# Fitting a nanobody to a mixed polar and hydrophobic surface on an ASCH domain

This site posed a problem of mixed chemistry. Acidic side chains and an arginine lay close to aliphatic ones, spread across helix, strand and loop. A binder had to cover the greasy parts while giving any polar group it buried a partner to replace the lost water.

The target was an ASCH domain-containing protein from Chloroflexota, possibly one domain of a longer chain, and the binder was a 118-residue nanobody (VHH). All structures and binding effects described here were computed rather than measured.

Target sequence: MKALNVDQPWAELIIQGSKTIELRKTRSHHRGILAIRATKTVLVPLCLEFGLEPANLAKGAIIGTVELIDLIEMTPERFAALREQHLSQMFVPGKWKWGWVLANPKRLPTPNPCGALPGMFTLPDEIAGQIRIIR

Starting nanobody: QVQLVESGGGLVQAGGSLRLSCAASRSISSIFLMGWYRQAPGKQRELVADIIRSGSTNYADSVKGRFTIARDNAKNTAYLQMNSLKPEDTAVYYCNALFIGRNSYKLWGQGTQVTVSS

Backbone model:
Amino acid sequence: MKALNVDQPWAELIIQGSKTIELRKTRSHHRGILAIRATKTVLVPLCLEFGLEPANLAKGAIIGTVELIDLIEMTPERFAALREQHLSQMFVPGKWKWGWVLANPKRLPTPNPCGALPGMFTLPDEIAGQIRIIR
Amino acid sequence: QVQLVESGGGLVQAGGSLRLSCAASRSISSIFLMGWYRQAPGKQRELVADIIRSGSTNYADSVKGRFTIARDNAKNTAYLQMNSLKPEDTAVYYCNALFIGRNSYKLWGQGTQVTVSS
């Protein structure tokens, strides 16, 4: 099972289903189930903007899963048209080349503490097995 | 169930034109992105063109200036006008549609054959 590292509050917004497009510099050939790992980074001003209490957000843990169904190559026009899905305010040329289209968010009953490799990585078999059982 | 139906494929001589159509089998919520991919024998499926609801288009470099994608949002239908066709354009053309929302999903058509003879 693949996992993706996402800073808070973006990770929470993904699992809530409010953020359905994750912006990335690079593309992936992966499709299907994707575990969302909330990093230890919490962007407090953004939490407040979205009405989220920073202290209540999980950190350093898998908080849920989504399905990666497609990628959209971003342009300034496409970035603007998808604002309600990616929830980012400013297009930064060269930074947000790809929109990762996420579907079917499912929250774990309890966050699963997990160390990480950078970016998208393969979960240890034990953690992946635990997620499959409770999903 | 919603299905995508392609039409307009066929046999044409090099330099000729074809117009592909792709329609959803019933009226549903607006589709965010519609497009065409193609797959030649022994090759991977590749993007040809796509268009989002607002009209923003994207084209593969190999078809720029020759192909034009358009959509009719009221009918959930996309059109691919293919001009100046080359033997290299010979492939099965697949329509797709991407629905974006809380329940995002992607649909594929069955494909339509385009054959360009020299």

Numbering runs sequentially along each chain, not by an antibody scheme. At the start, the nanobody's CDR2 gathered around the target's helical E77 and R78, while F32 in CDR1 lay against target I72 and L82. CDR3 covered strand residues D70, I72 and V101 and reached helical Q85. Each mutant was built on and compared with the parent, meaning the best design up to that point. All substitutions were in the nanobody.

## CDR3 and CDR2 along the strands and helix

The first mutant changed S to N at position 104 in CDR3, where the serine only grazed target I69, V101, L102 and A103. The modelled interaction got stronger, and this became the parent. The asparagine hydrogen-bonded to target T20 and the backbone of L102, and packed against V101. Its longer reach and an amide able to both donate and accept probably let it engage polar groups that serine could not.

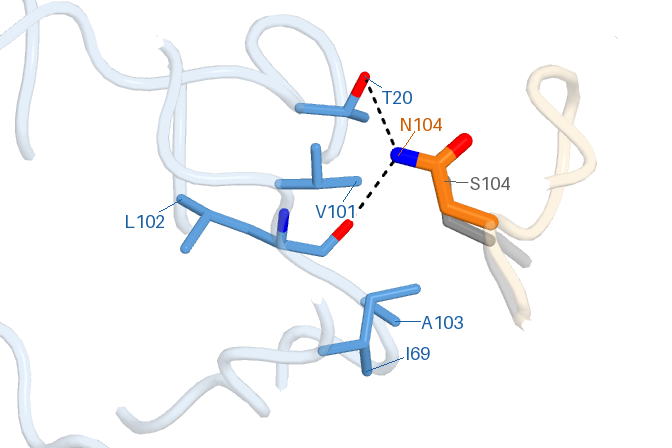
S to N at position 104 near target T20, V101 and L102, with the old side chain gray, the new one orange and target residues blue. In every panel, a dashed line is a polar contact in that particular model; a bond that most other predictions lack is treated as absent in the text.

Next came N to L at position 58 in CDR2, with Y to E at position 105 in CDR3. The asparagine had lightly touched target E73 and R78, and the tyrosine had brushed I69. The calculation favored the pair, and both were carried forward. L58 packed against E73 and R78, while E105 stayed marginal and nanobody L98 lost its packing on target D70. Charged side chains have hydrocarbon stems that a leucine can cover, which made L58 the likelier contributor, although neither substitution was tested alone.

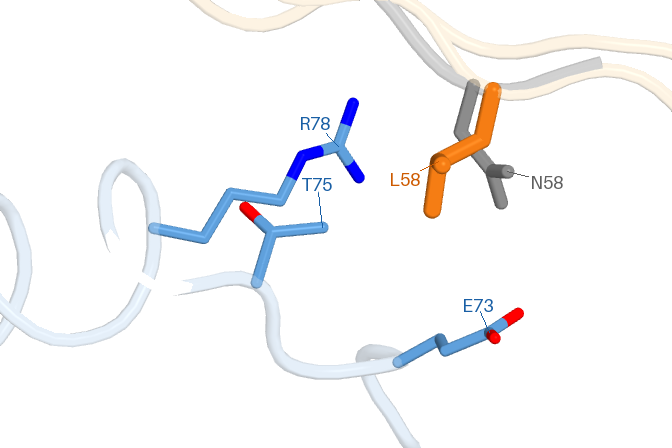
N to L at position 58 beside target E73, T75 and R78.

Another mutant combined S to H at position 56 with T to Y at position 57, both in CDR2. The serine lay against target E77 and hydrogen-bonded through its backbone to R78, which the threonine only skimmed. The modelled interaction was essentially unchanged, so the parent stayed. H56 kept the backbone bond, packed on T75, E77 and R78, and added hydrogen bonds to both charged residues, while Y57 remained peripheral. The extra contacts brought no net gain, perhaps because the new bonds merely replaced bonds to water.

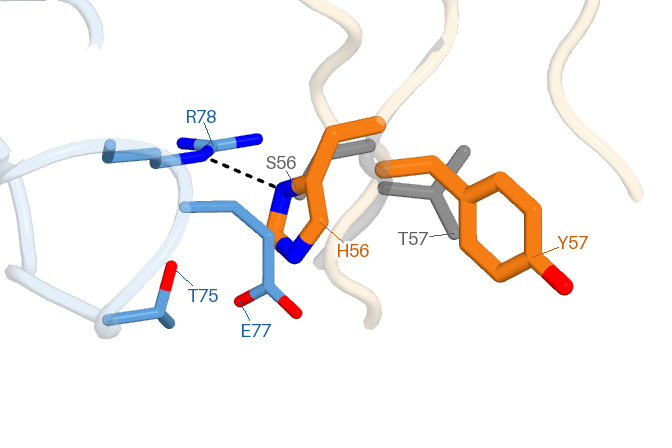
S to H at position 56 and T to Y at position 57, with target T75, E77 and R78.

L to R at position 58 was then paired with I to F at position 100 in CDR3. The leucine had covered target E73 and R78, and the isoleucine rested on L82 and Q85. This pair weakened the modelled interaction. R58 gave up the packing and put a positive charge near target R78, a plausible source of repulsion. F100 kept the old contacts and reached target I21, but nanobody N104 slipped off V101 as nanobody N103 came to rest on target N104. The cost could have come from either substitution.

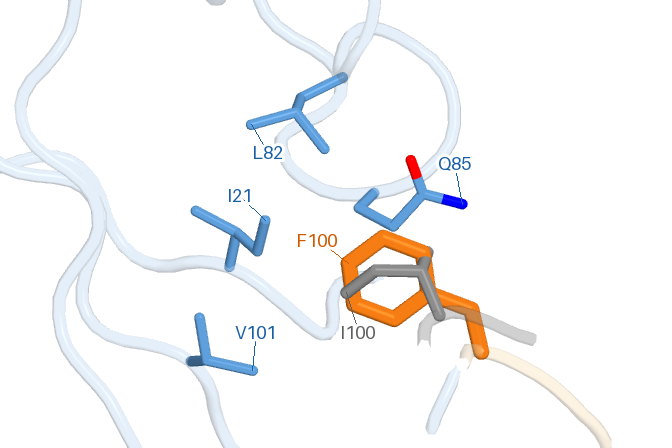
I to F at position 100 among target I21, L82, Q85 and V101.

A single substitution, L to F at position 98, replaced a CDR3 side chain seated on target I72 and V101. It was strongly disfavored by the calculation. The phenylalanine still touched both residues and spread onto I69 and D70. A broad, rigid ring may have fitted this patch poorly or crowded the D70 carboxylate, though the contacts alone did not explain so large a loss.

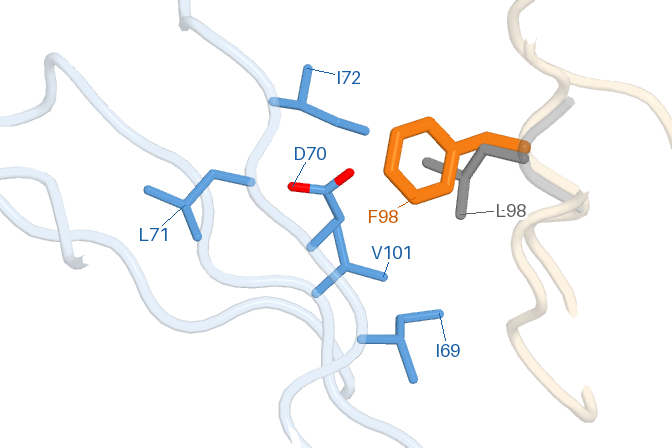
L to F at position 98 over target I69, D70, I72 and V101.

## Around target R78 and T20

Within CDR2, R to K at position 53 came together with S to D at position 56. The arginine had no lasting target contact, and the serine had its packing on target E77 and its backbone bond to R78. The modelled interaction strengthened, making this mutant the new parent.

K53 also stayed clear of the target. D56 retained the serine's contacts and added a salt bridge to R78 and a hydrogen bond to T75, while nanobody L58 gained packing on T75. These gains apparently outweighed having an acid near target E77. The contacts pointed to D56, but its effect was not separated from that of K53.

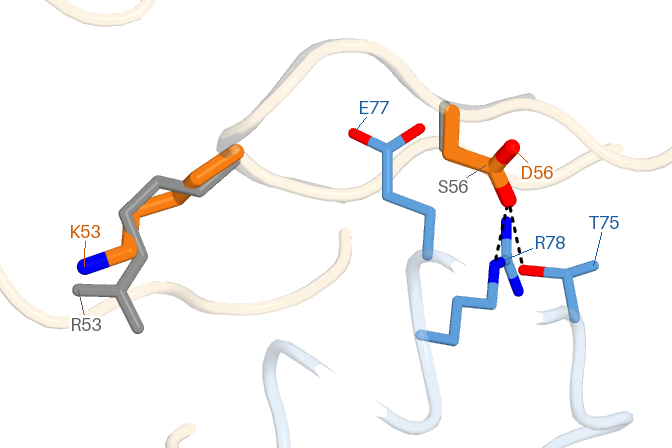
S to D at position 56 and R to K at position 53, with target T75, E77 and R78.

The following mutant carried S to N at position 54 in CDR2 and N to S at position 104. S54 had hydrogen-bonded to target E77, and nanobody N104 had engaged T20, V101 and the L102 backbone. The modelled interaction became much weaker. N54 only brushed E77 and A81, and S104 returned to glancing contacts. Nanobody L58 also left T75, and nanobody N103 lost a hydrogen bond to target N104. The reversal at 104 probably mattered, given that substitution's earlier effect alone, but position 54 may have added to the loss.

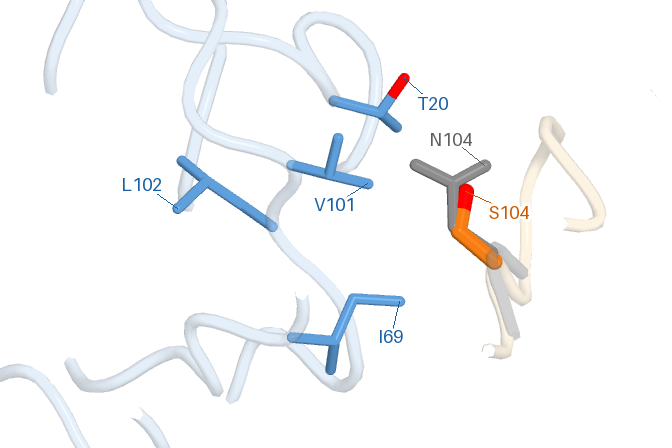
N to S at position 104 beside target T20, I69, V101 and L102.

I to L at position 52 exchanged isomers at a CDR2 residue that packed on target R78. The calculation disfavored it. Leucine still lay against R78, but nanobody D56 and L58 both lost their contacts with target T75. The shape of isoleucine seemed to help position its neighbors, so even a conservative change could disturb the loop.

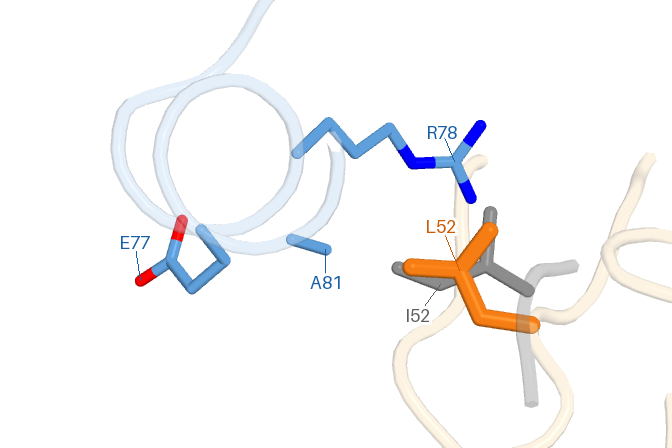
I to L at position 52 near target E77, R78 and A81.

I to E at position 51 in CDR2 was combined with N to S at position 104. The isoleucine had scarcely touched target R78, whereas the asparagine bonded to T20 and the L102 backbone and packed on V101. A large drop in the modelled interaction followed. E51 formed no salt bridge with R78, and S104 lacked the asparagine's bonds and packing. Nanobody S54 lost its bond to E77, while L98 regained contact with D70. Position 51 usually faces a nanobody's core, so a charge there may have compounded the loss at 104.

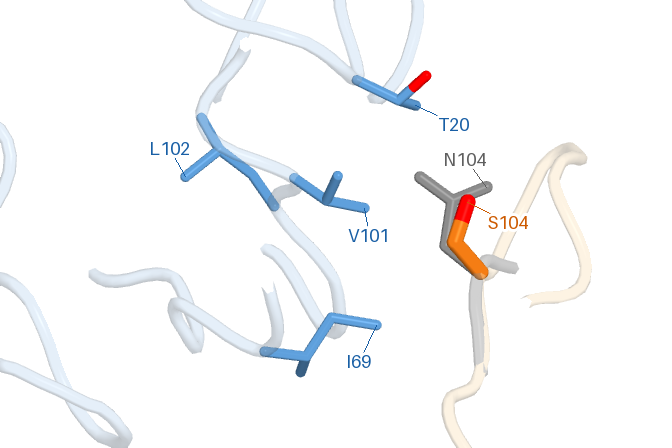
N to S at position 104, shown against target T20, I69, V101 and L102.

Another pair changed D to I at position 50 in CDR2 and I to S at position 100. The aspartate had formed a salt bridge with target R78, and the isoleucine had packed on L82 and Q85. The calculation went heavily against this mutant and could not place it reliably on the target, so its contacts were unknown. Removing a charge partner and a hydrophobic contact together plausibly undermined both loops, in unknown proportions.

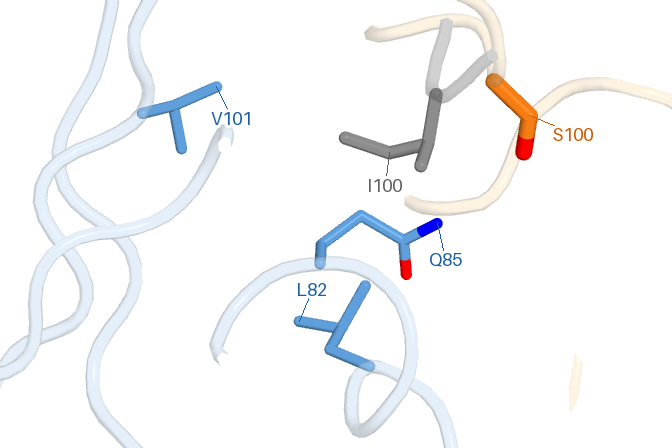
I to S at position 100, laid onto the parent's pose near target L82, Q85 and V101.

## The I72 and V101 patch and the neighboring loops

L to I at position 58 was tried alongside L to P at position 98. The first leucine had packed on target E73, T75 and R78, the second on I72 and V101. The modelled interaction weakened sharply. I58 kept E73 and R78 but lost T75, and P98 merely grazed D70.

The interface also rearranged. Nanobody L33 met target I72, Y37 hydrogen-bonded to D70, and the G101 backbone bonded to T20. Meanwhile, nanobody I100 left L82 and Q85, and nanobody N103 lost its bond to the backbone of target N104. Proline, which restricts the backbone and lacks an amide hydrogen, may have distorted CDR3, although I58 could have contributed.

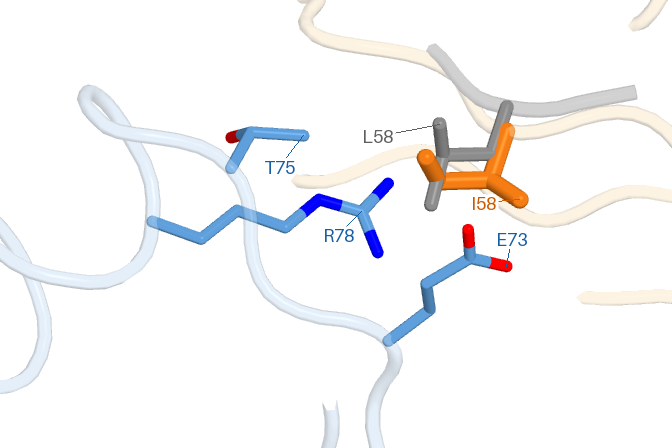
L to I at position 58 beside target E73, T75 and R78.

Two CDR3 substitutions followed, L to I at position 98 and N to R at position 104. They replaced the packing partner of target I72 and V101 and the amide that bonded to T20 and L102. This mutant was strongly disfavored, and no dependable bound arrangement emerged. Isoleucine branches closer to the backbone than leucine, and arginine is much longer than asparagine, so either might have spoiled the fit.

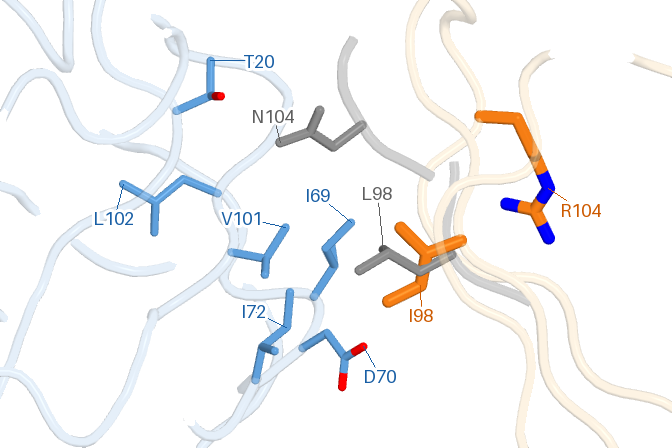
L to I at position 98 and N to R at position 104, laid onto the parent's pose near target T20, I72, V101 and L102.

I to T at position 52 came with N to Y at position 103 in CDR3. The isoleucine had lain against target R78, and nanobody N103 had hydrogen-bonded to the side chain and backbone of target N104. The modelled interaction got weaker. T52 still packed on R78, but Y103 found no consistent contact. The missing amide bonds offered one explanation, and threonine's smaller hydrophobic surface another.

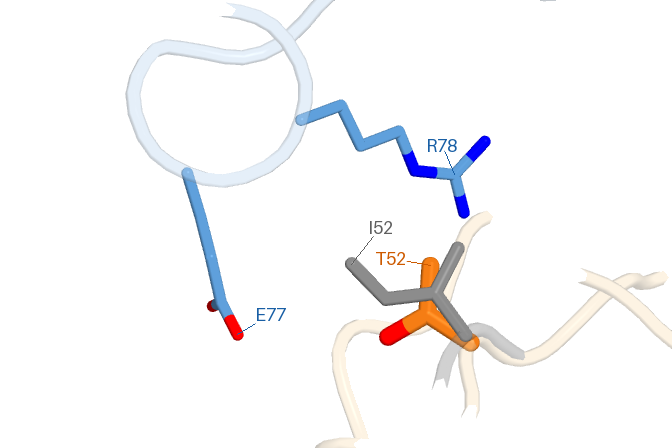
I to T at position 52 next to target E77 and R78.

On its own, L to N at position 98 put a polar side chain of similar size in place of the leucine on target I72 and V101. The result was a far weaker modelled interaction. N98 hydrogen-bonded to D70 but abandoned the hydrophobic patch, and nanobody N103 lost its bonds to target N104. The new polar contact was apparently poor compensation.

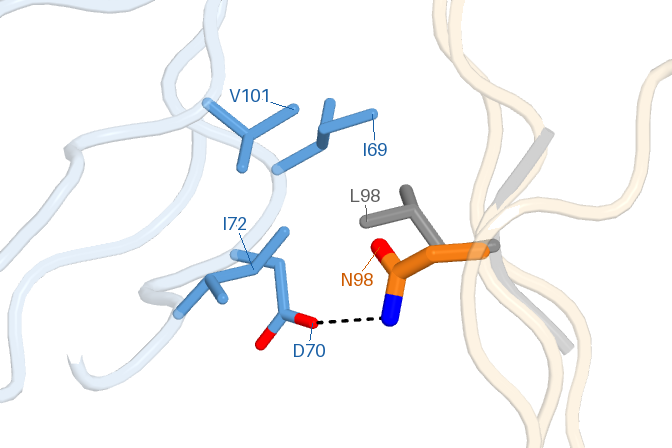
L to N at position 98 near target D70, I72 and V101.

I to P at position 52, also made alone, again altered the residue lying against target R78. The calculation disfavored it by a wide margin. Proline hardly reached R78, nanobody D56 lost its salt bridge and backbone bond to that arginine, and L58 came away from T75. As with leucine here, the damage extended to neighbors, suggesting that position 52 supported the shape of CDR2.

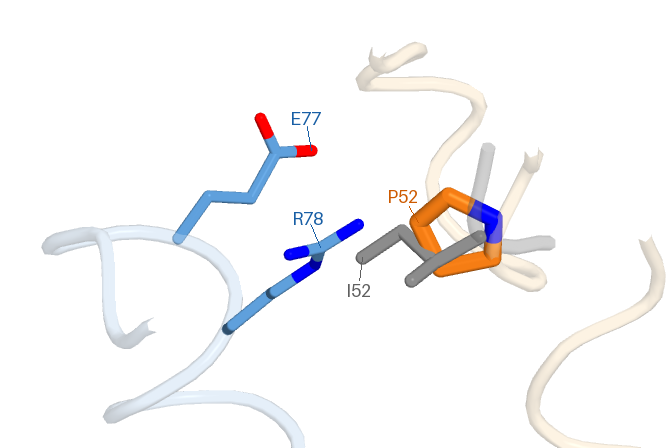
I to P at position 52 beside target E77 and R78.

A further mutant joined I to Y at position 51 with L to P at position 98. The isoleucine had made only slight contact with target R78, while the leucine covered I72 and V101. The modelled interaction fell steeply, with no trustworthy placement of the nanobody. That matched the earlier mutant containing P98, although a bulky tyrosine at a probably inward-facing position could also have hurt.

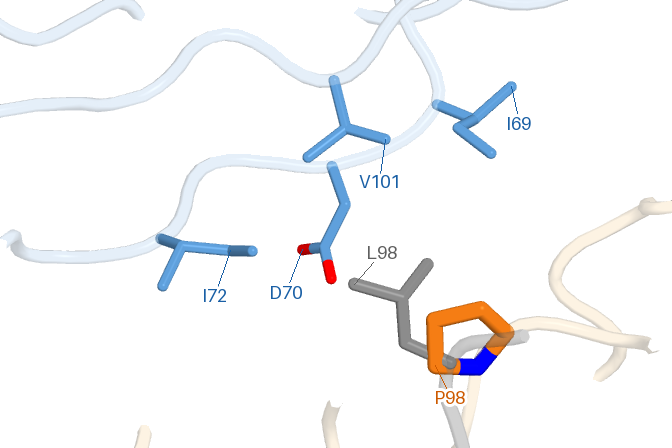
L to P at position 98, laid onto the parent's pose over target I69, D70, I72 and V101.

D to Y at position 56 was paired with L to M at position 98. The aspartate had bonded to target T75 and R78 and packed on E77, and the leucine had sat on I72 and V101. The calculation strongly disfavored the combination. Y56 kept only the E77 packing, and nanobody S54 lost its bond to E77. M98 covered I72 and V101 and also touched D70. The lost polar network was the most visible cause, but flexible methionine may also have fitted less well than leucine.

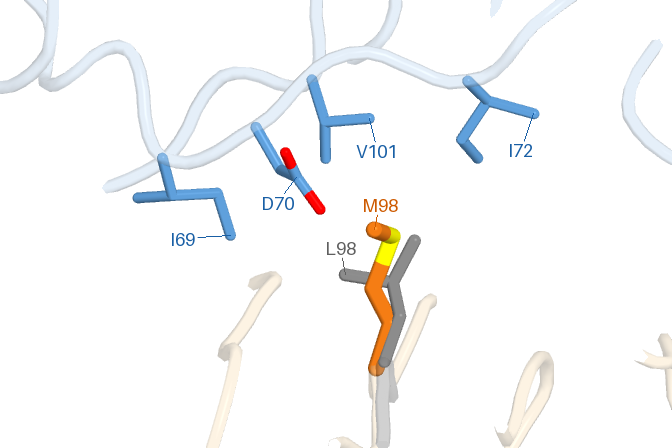
L to M at position 98 against target D70, I72 and V101.

D to G at position 56 and N to M at position 104 replaced the side chains that bonded to target T75 and R78 and to T20 and L102, respectively. The modelled interaction weakened. G56 only skimmed E77 and R78, while M104 packed on T20, Q85 and V101 without hydrogen bonding. Nanobody I52 gained contact with E77, and I100 lost L82. The new packing may have recovered part of what the polar bonds had provided.

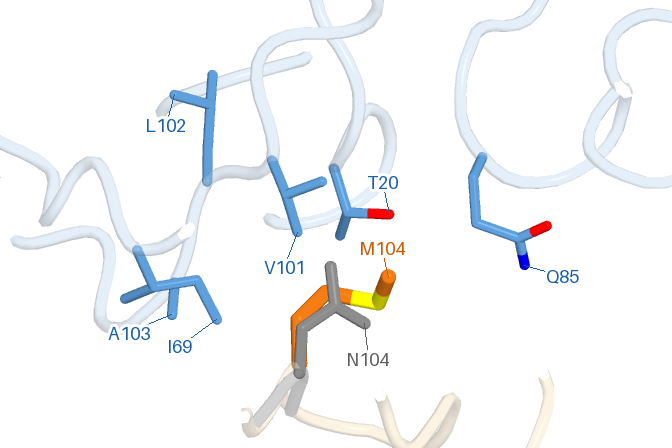
N to M at position 104 among target T20, Q85, V101 and L102.

## What the target wants from a binder

The best design was the mutant that introduced K53 and D56, on top of N104, L58 and E105. Its modelled interaction was much stronger than that of the starting nanobody, and its interface was predicted with confidence.

Final nanobody: QVQLVESGGGLVQAGGSLRLSCAASRSISSIFLMGWYRQAPGKQRELVADIIKSGDTLYADSVKGRFTIARDNAKNTAYLQMNSLKPEDTAVYYCNALFIGRNNEKLWGQGTQVTVSS

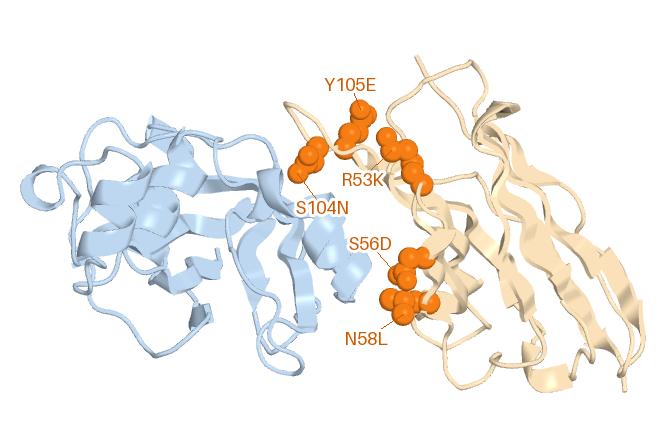
The final complex, with the target pale blue, the nanobody pale orange and side chains that differ from the start as orange spheres.

Around target R78, the predictions favored acidic partners combined with aliphatic packing. Nanobody D50 and D56 supplied salt bridges, I52 and L58 lay against the arginine, and S54 bonded to target E77. Only position 52 was varied alone in this group, and isoleucine beat both leucine and proline.

On the strands, they favored leucine at nanobody position 98 over target I72 and V101. Every mutant that replaced it was strongly disfavored, including the single changes to F and N. Asparagine at 104, bonding to target T20 and the L102 backbone, was the one gain isolated by a single substitution. With less direct evidence, the preferred design also kept hydrophobic F32 and I100 on the helix around target L82, an amide at 103 facing target N104, and K106 paired with target D70.

The predictions argued against a positive charge at 58 beside R78, proline at 52 or 98, and trading well-placed polar side chains for bulk. Extra contacts were not enough: the favored designs matched the shape of the hydrophobic patches and gave nearby polar groups partners within reach.